# Minibinder mutations at the surface of a staphylococcal amidase

The target is N-acetylmuramoyl-L-alanine amidase from Staphylococcus.

Target sequence: MILKKVTRVIRPPYEDADKGVTTKATKIETINQTINQTINYKMPNCSGDVKGVVIHNTSSSLTAKQDYNNLKNASEARYEAGIAHYYIDRNTVWRAIDTYSVGWHVANAYGNNAFIGYEVDESMSASNKDFMANEQASFKKAAAYLLYYGLPVNRETVKLHC

Starting binder: DDYDDLPKETLEQLARFVFGKNLDDLSDKEFKEIVEYVAKYRRKRKGKDPPDDPPEDGVEDYIYLLRAFAR

Predicted structure:
């Protein structure tokens, strides 16, 4: 109900955290492709509840399709060097690892076990406009998981990993 | 039914973001709207939907929260 009929008053959450730019509603572009074929390696199962999401938004020069092609059949050593659950840009959403498995996307076991990792692809190479679209597509996927698990948006549940 | 188990923190954040109020200050109608919004998603978790692909329709409030947070 409130999502479709209510003109949203965007309150600046920065009064609670950061006094910066207020975001205006931005329509999300249609994602052309979803790829749910996971990598060829069996990641360990996670344990306990999902506690949040990690958004990796500064570390990629590849498209989501390029990451899919490069990583779907990579070596175990490559996965140990870093692998997220999702790789997302404005055109493609790839789920590389089932979210019931640990990822290897942060440098600590708790984060890899309890947090779903999202790579914002082309974060280092896209124009500002395209980066914002890639980031928004990533946020849409992460938002669905946060709501699914009943989690708020705050510093405990959302990590920005630069 | 399912909303009786919701974390209070989630409801408080939605109250502030959607209505600009503390949760305790919502009218009964406003409170019901937030609870129904969250309960919609929790019911789908318990249905036939795949547990690993939550629905993405109607998540705009969280997208705006994430954009503001990420700034």
């Amino acid at each position: 109900m409130i999502l479709k009929k209510v003109t949203r008053v965007i309150r600046p959450p920065y009064e609670d955290a950061d006094k910066g730019v207020t975001t205006k509603a931005t329509k999300i572009e249609t994602i052309n492709q979803t790829i749910n074929q996971t990598i060829n390696y069996k990641m360990p199962n996670c344990s306990g509840d999902v506690k949040g999401v990690v958004i990796h938004n500064t570390s990629s020069s590849l498209t989501a399709k390029q990451d899919y092609n490069n990583l779907k059949n990579a070596s175990e050593a490559r996965y140990e060097a870093g692998i997220a659950h999702y790789y997302i840009d404005r055109n493609t959403v790839w789920r590389a690892i089932d979210t019931y498995s640990v990822g290897w996307h942060v440098a600590n076991a708790y984060g890899n076990n309890a947090f779903i990792g999202y790579e914002v692809d082309e974060s280092m190479s896209a124009s500002n406009k395209d980066f914002m679209a890639n980031e928004q597509a990533s946020f849409k996927k992460a938002a669905a998981y946060l709501l699914y698990y009943g989690l708020p948006v705050n510093r405990e549940t959302v990590k920005l990993h630069c | 039914d399912d909303y009786d188990d919701l974390p209070k923190e989630t409801l408080e954040q939605l109250a502030r973001f959607v209505f600009g109020k503390n949760l305790d200050d919502l009218s009964d109608k406003e409170f019901k709207e937030i609870v129904e919004y969250v309960a919609k998603y929790r019911r789908k978790r318990k249905g036939k939907d795949p547990p690993d692909d939550p629905p993405e329709d109607g998540v705009e409030d969280y997208i705006y929260l994430l954009r503001a947070f990420a700034r």

Every structure and binding outcome here is a computed prediction, and nothing has been measured.

## The binder's third helix and long loop

Q: In the binder's third helix, Phe69 lies against target Val153, Asn154, Arg155, Val158 and Leu160, and Ala70 against target Phe139. Would Phe69→Lys with Ala70→Tyr give us a better binder than our baseline, the starting design?

A: No, a worse one is predicted, with no reliable placement on the target. A charge in a largely hydrophobic patch or crowding by tyrosine could be responsible.

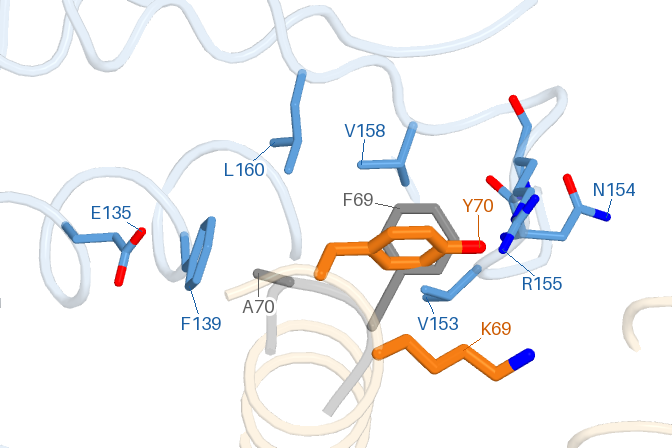
Phe69→Lys and Ala70→Tyr, with old side chains gray, new ones orange, and target residues, including Phe139, Val153 and Leu160, blue. In every panel, a dashed line is a polar contact in that particular model; the text goes by what most predictions agree on, which may be fewer bonds.

Q: Loop residue Glu56 touches target Lys140 and forms a salt bridge with target Lys141, while third-helix Tyr64 meets target Arg8, Ile10 and Ala25. Is Glu56→Ile with Tyr64→Phe bad news for binding?

A: Yes, the prediction is worse, and the binding position becomes uncertain. Losing the salt bridge is a plausible cause, though neither mutation is tested alone.

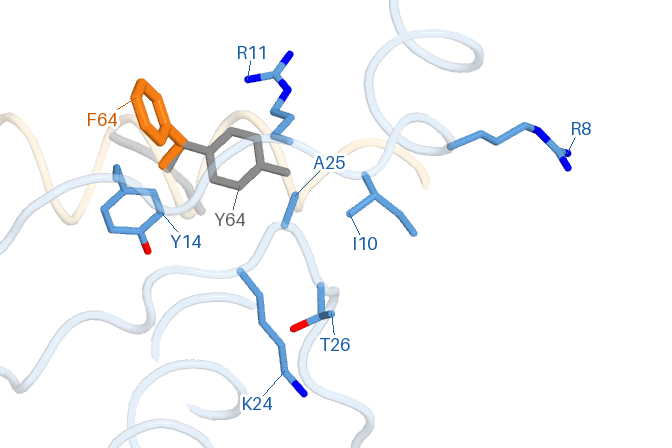
Tyr64→Phe with target Arg8, Ile10 and Ala25.

Q: In the loop, Arg42 only grazes target Tyr148, Tyr149 and Gly150, and Arg43 has no regular partner. Does Arg42→Tyr with Arg43→Lys improve or worsen binding?

A: It greatly improves predicted binding and becomes the baseline. Tyr42 rests on target Tyr149 and Gly150, while Lys43 lies against target Tyr148, their backbones hydrogen bonded. Together they probably anchor the loop, although binder Asp52 loses some packing.

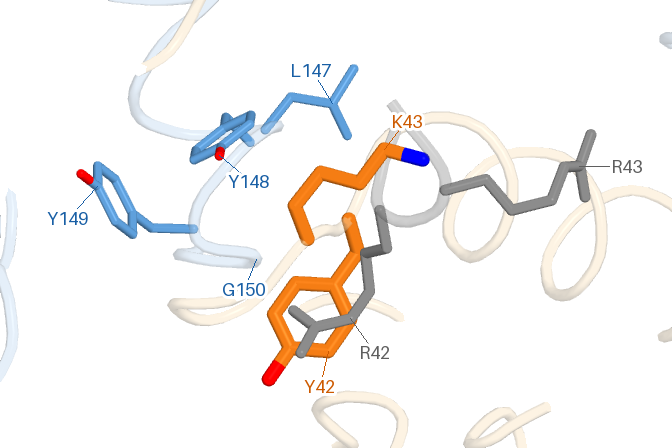
Arg42→Tyr and Arg43→Lys with target Tyr148, Tyr149 and Gly150.

Q: Loop residue Val59 touches target Ala143 and Leu147. Third-helix Arg67 hydrogen bonds to target Gln136 and leans on target Phe139. Would Val59→Leu with Arg67→Gly make a better binder?

A: No, a far worse one is predicted. The binder shifts, Leu59 meets target Ala144 instead, and Gly67 hardly reaches target Phe139. Leucine may fit poorly, and glycine may loosen the helix.

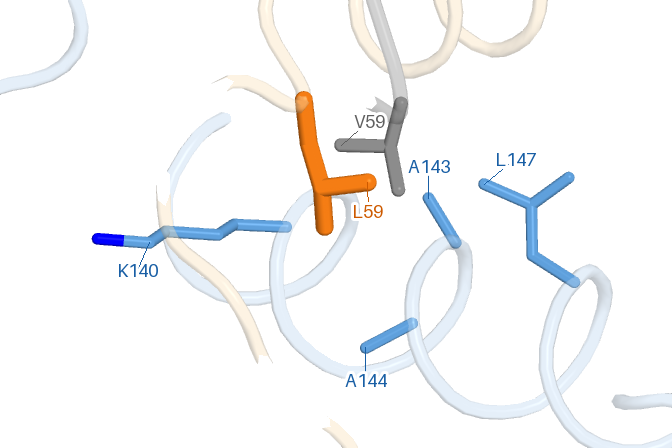
Val59→Leu with target Ala143, Ala144 and Leu147.

## The edges of the helical interface

Q: Phe17, in the first helix, makes no lasting target contact. Is Phe17→Asp bad news?

A: Yes, very bad news for predicted binding. The binder moves, Asp17 brushes target Thr7, and binder Pro50 meets target Tyr149. These contacts do not explain the loss; perhaps phenylalanine supports the binder's own fold.

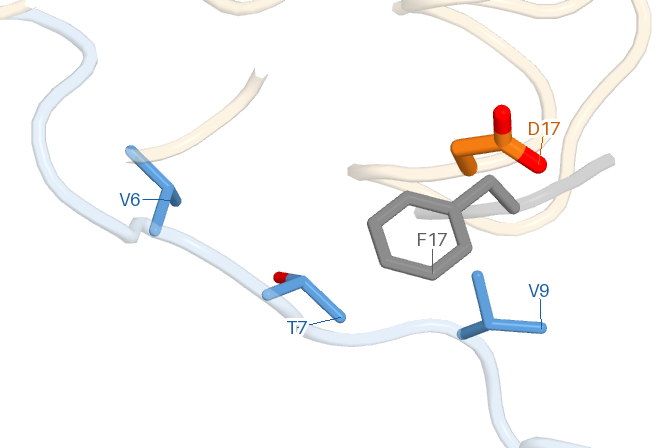
Phe17→Asp with target Val6, Thr7 and Val9.

Q: Return to Arg67, which contacts target Gln136 and Phe139. Does Arg67→Val alone improve or worsen binding?

A: It sharply worsens the prediction, leaving no dependable bound arrangement. Valine's side chain cannot hydrogen bond, and its branching near the backbone suits helices poorly. Either could matter.

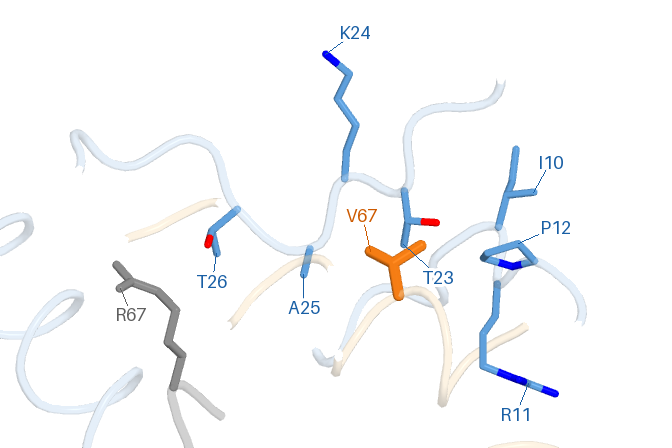
Arg67→Val, overlaid on the earlier design's pose, with target Thr23, Lys24 and Ala25.

Q: Second-helix Tyr41 touches target Leu147, Lys43 holds target Tyr148, and Tyr64 rests on target Ala25. Would Tyr41→Phe, Lys43→Arg and Tyr64→Asp give us a better binder?

A: Yes, a better one is predicted, and all three enter the baseline. The binder shifts, Phe41 and Arg43 keep the same partners, and Asp64 has no consistent contact. No new interaction at these positions explains the gain.

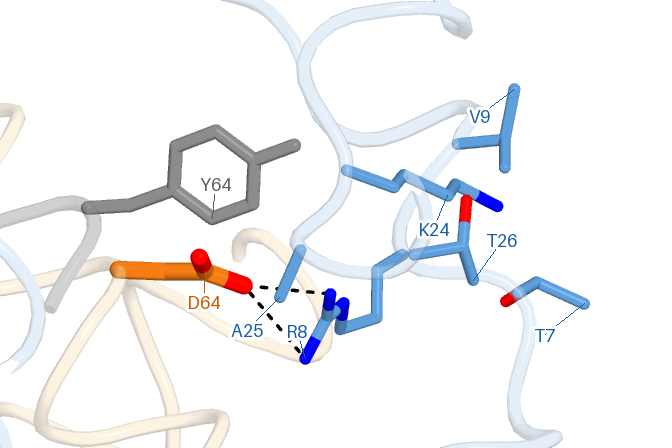
Tyr64→Asp with target Arg8, Lys24 and Ala25.

Q: First-helix Gln13 touches target Val153 and hydrogen bonds to its backbone. In the loop, Arg43 holds target Tyr148 and Arg45 skims target Asp49. Are Gln13→Leu, Arg43→Lys and Arg45→Pro bad news?

A: Yes, predicted binding falls. Leu13 contacts target Pro152 and Val153 without the hydrogen bond, Lys43 preserves arginine's interactions, and Pro45 grazes target Tyr149. The missing bond or proline's rigidity may be the cost.

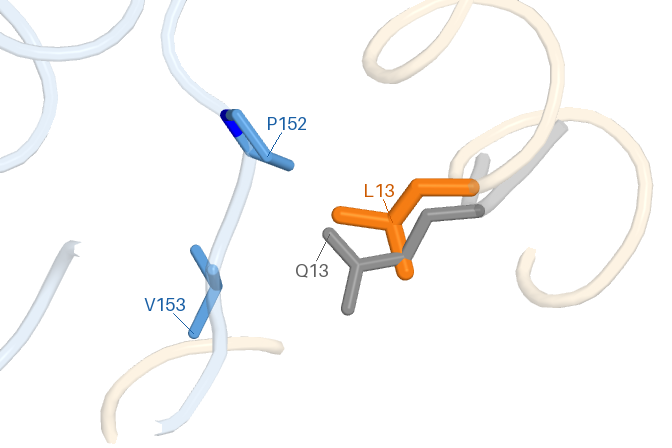
Gln13→Leu with target Pro152 and Val153.

## Along the target helix from Phe139 to Tyr149

Q: Phe41 sits on target Leu147, while loop residues Arg43 and Pro51 meet target Tyr148. Do Phe41→Val, Arg43→Trp and Pro51→Gln improve or worsen binding?

A: They worsen predicted binding considerably. Val41 and Gln51 keep their partners, but Trp43 loses its hold, and binder Tyr42 leaves target Tyr149. A disturbed loop anchor probably outweighs new hydrogen bonds from binder Asp53.

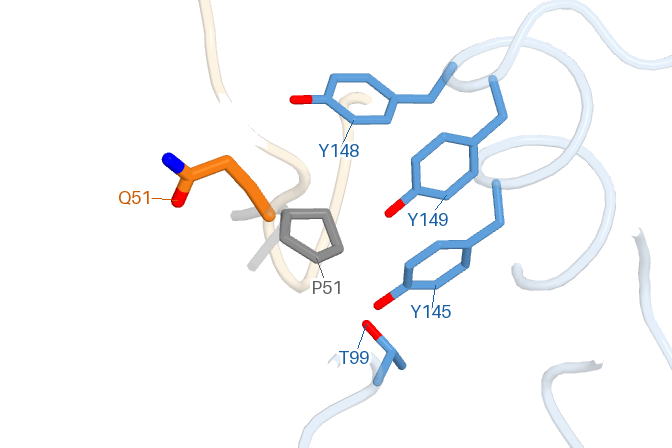
Pro51→Gln with target Tyr145, Tyr148 and Tyr149.

Q: Tyr42 covers target Tyr149 and Gly150, Arg45 skims target Asp49, and third-helix Ile63 meets target Phe139 and Lys140. Would Tyr42→Trp, Arg45→Lys and Ile63→Ser make a better binder?

A: No, a much worse one is expected. Trp42 and Ser63 make only glancing contacts, Lys45 has no regular partner, and binder Thr10 loses its hydrogen bond to target Gly150. Poorer packing is a likely reason.

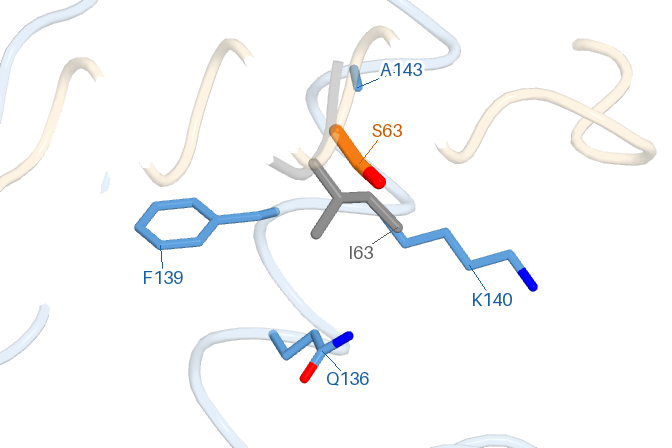
Ile63→Ser with target Phe139, Lys140 and Ala143.

Q: Glu60, in the third helix, has no persistent target contact. Is Glu60→Asp bad news?

A: Yes, the prediction is worse, although Asp60 brushes target Ala25 and binder Asp64 now rests there. The contacts leave this unexplained, but aspartate generally favors helices less than glutamate does.

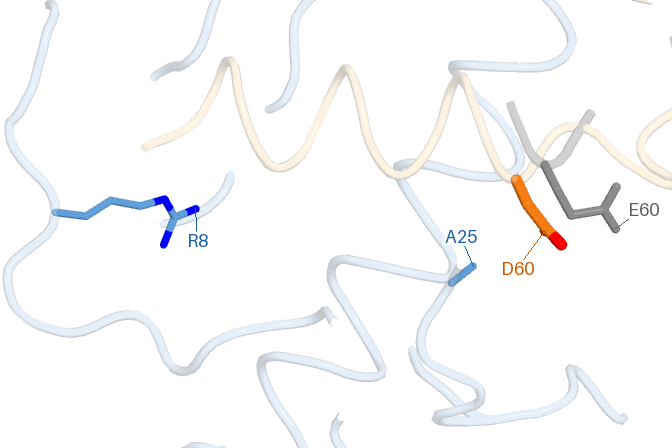
Glu60→Asp with target Arg8 and Ala25.

## Around target Gly150 and its loop

Q: First-helix Thr10 hydrogen bonds to the backbone of target Gly150, second-helix Tyr37 touches target Leu3 and Leu147, and Phe69 covers the patch around target Val158. Do Thr10→Phe, Tyr37→Ile and Phe69→Asp improve or worsen binding?

A: They worsen it greatly in the prediction, and no trustworthy placement emerges. Removing threonine's hydroxyl and putting a charge against hydrophobic residues are both plausible causes.

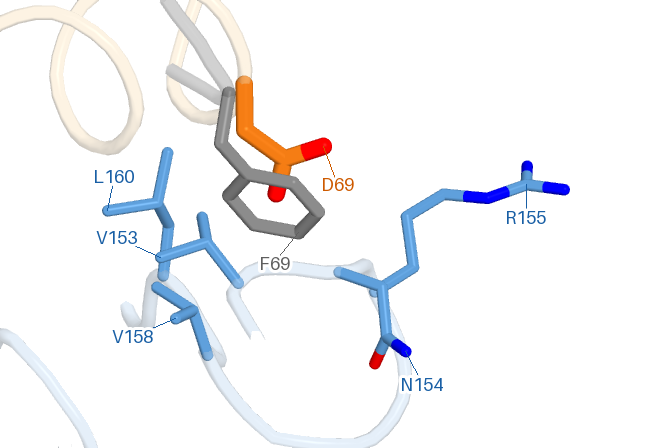
Phe69→Asp with target Val153, Val158 and Leu160.

Q: Gln13 bonds to target Val153, second-helix Val35 has no regular target partner, and Phe41 touches target Leu147. Would Gln13→Asn, Val35→Ile and Phe41→Tyr give us a better binder?

A: No, a far worse one is predicted. Asn13 touches target Gly150, Tyr41 moves to target Tyr148, and Ile35 remains unengaged. Binder Glu9 also loses its hydrogen bond to target Asn154. Asparagine may be too short for glutamine's bond, though its effect is not isolated.

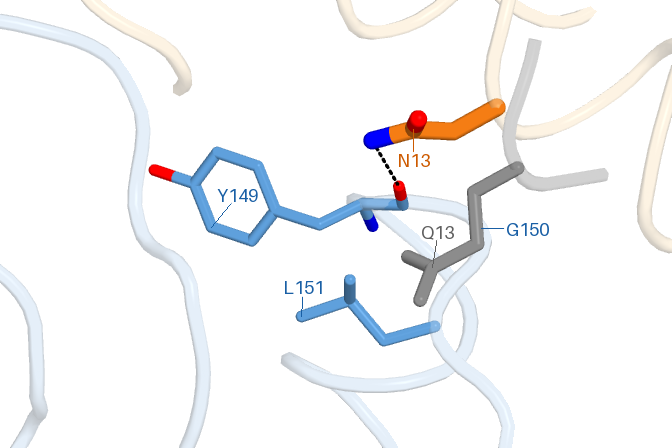
Gln13→Asn, with the old binder overlaid on the new pose, beside target Tyr149, Gly150 and Leu151.

Q: Thr10 bonds to target Gly150, Arg45 skims target Asp49, and Val59 sits against target Ala143 and Leu147. Are Thr10→Trp, Arg45→Tyr and Val59→Leu bad news?

A: Yes, predicted binding is far worse, and the binder cannot be placed with confidence. Larger side chains may not fit where threonine and valine sit.

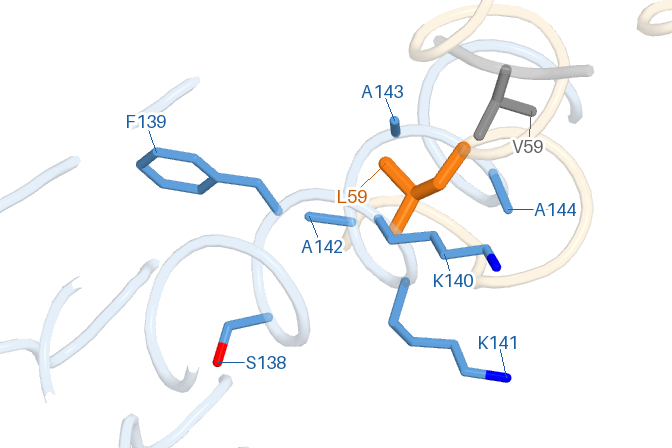
Val59→Leu, overlaid on the earlier design's pose, with target Lys140, Ala143 and Ala144.

Q: Tyr42 spans target Tyr149 and Gly150. Does Tyr42→Met alone improve or worsen binding?

A: It worsens predicted binding by a wide margin. Met42 keeps target Gly150 but loses target Tyr149, and a new hydrogen bond from binder Asp53 to target Tyr86 does not compensate. Tyrosine's flat ring seems to fit here better than a flexible chain.

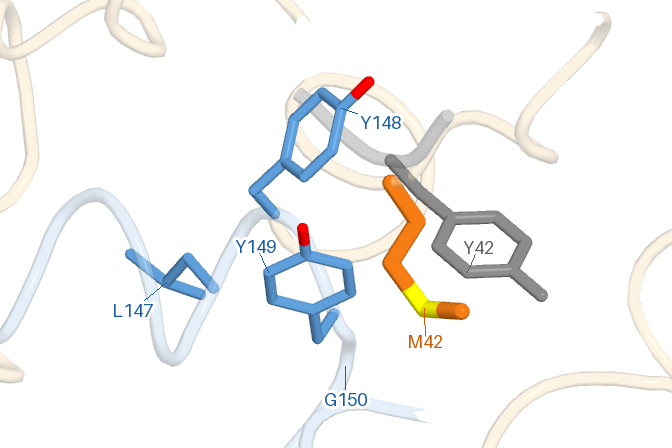
Tyr42→Met with target Tyr149 and Gly150.

## The binder's helices across the target surface

Q: Glu33, in the second helix, touches target Ile2. Would Glu33→Tyr make a better binder?

A: Yes, a better one is predicted, and it becomes the baseline. Tyr33 has no lasting target contact, so the interface offers no direct explanation. It may help the binder's own fold.

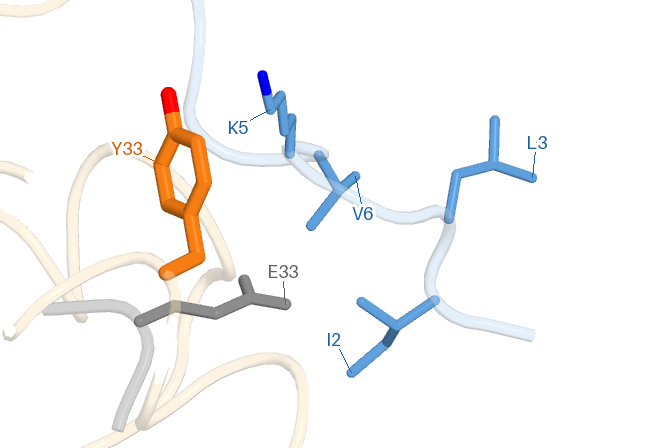
Glu33→Tyr with target Ile2, Leu3 and Lys5.

Q: Phe17 now grazes target Arg8, and loop residue Pro54 sits on target Ala144, Tyr145 and Tyr148. Third-helix Tyr62 contacts target Ala143, Leu146, Leu147 and Val153 and hydrogen bonds to the backbone of target Leu151. Are Phe17→Tyr, Pro54→Ser and Tyr62→Met bad news?

A: Yes, the prediction is much worse. The binder shifts, Tyr17 reaches target Arg11 and Pro12, and Ser54 disengages. Met62 keeps the packing without the hydrogen bond, and binder Thr10 and Lys44 lose contacts too. Several of these losses may contribute.

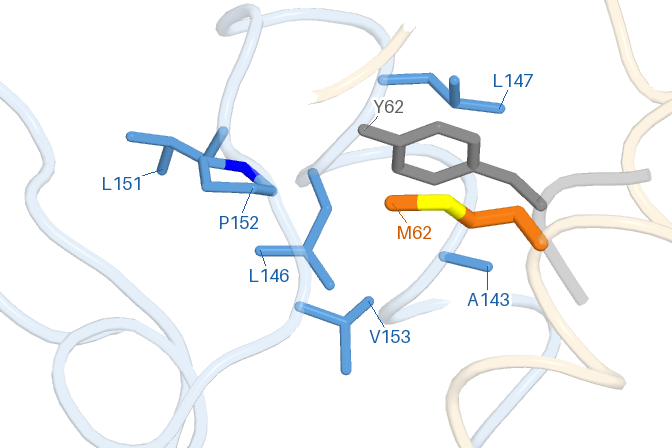
Tyr62→Met with target Leu146, Leu147, Leu151 and Val153.

Q: Ile63 lies against target Phe139 and Lys140. Does Ile63→Val improve or worsen binding?

A: Neither; the prediction looks neutral, and the baseline stays. The binder shifts, and Val63 keeps both partners while adding target Ile28. Binder Arg67 loses its bond to target Gln136. A smaller hydrophobic side chain apparently suffices.

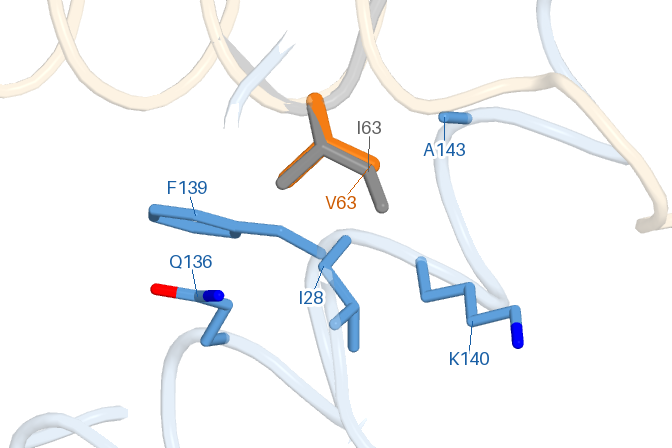
Ile63→Val, with the old binder overlaid on the new pose, beside target Ile28, Phe139 and Lys140.

Q: Arg67 touches target Ala25, Gln136 and Phe139, hydrogen bonding to the glutamine. Would Arg67→Ser give us a better binder?

A: No, an equivalent one is predicted, so the baseline stays. Ser67 gives up the packing but keeps the hydrogen bond, while the loop's contacts rearrange. A polar side chain may explain why serine fares better than valine, although the Ile63→Val design suggests the bond itself is not essential.

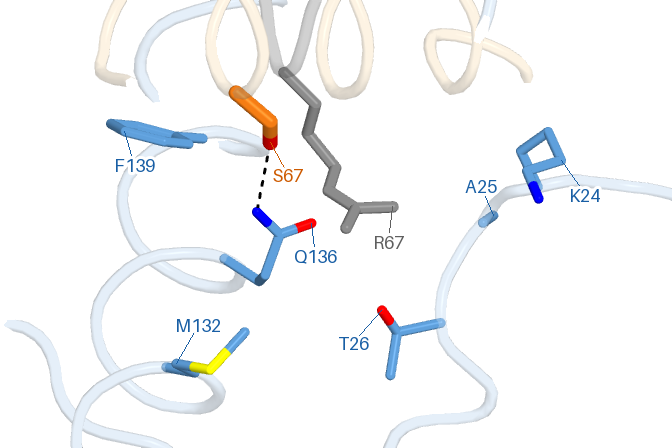
Arg67→Ser with target Ala25, Gln136 and Phe139.

## The whole interface

The best design carries Glu33→Tyr, Tyr41→Phe, Arg42→Tyr and Tyr64→Asp, with position 43 back at arginine. It is predicted to bind far better than the start, and its interface is modelled with confidence.

Final binder: DDYDDLPKETLEQLARFVFGKNLDDLSDKEFKYIVEYVAKFYRKRKGKDPPDDPPEDGVEDYIDLLRAFAR

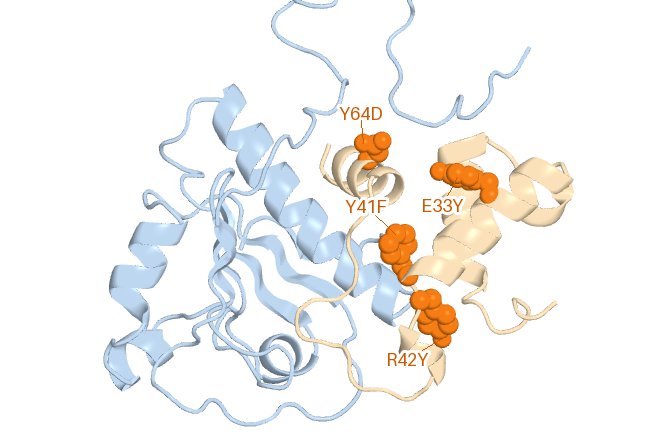
The final complex, with the target pale blue, the binder pale orange, and side chains that differ from the start as orange spheres.

The predictions favor a binder loop held against target Tyr148, Tyr149 and Gly150. Binder Tyr42 has the clearest support, since methionine there is very costly on its own. At position 43, either arginine or lysine preserves the backbone hydrogen bond.

They also favor hydrophobic coverage from target Phe139 and Leu147 across to Val153 and Leu160, supplied by binder Phe41, Val59, Tyr62, Ile63, Leu66 and Phe69. Binder Pro54 adds packing, Thr10, Gln13 and Tyr62 hydrogen bond to the target backbone, and Glu56 pairs with target Lys141. Most of these roles are inferred from contacts and combined mutations. Single mutations suggest that position 63 accepts isoleucine or valine, and position 67 arginine or serine.

The predictions argue against charge at binder position 69 and extra bulk at 10 or 59, though only from combined mutations. They disfavor Val67, Asp17 and Asp60 individually and favor Tyr33, so even positions with little target contact deserve care.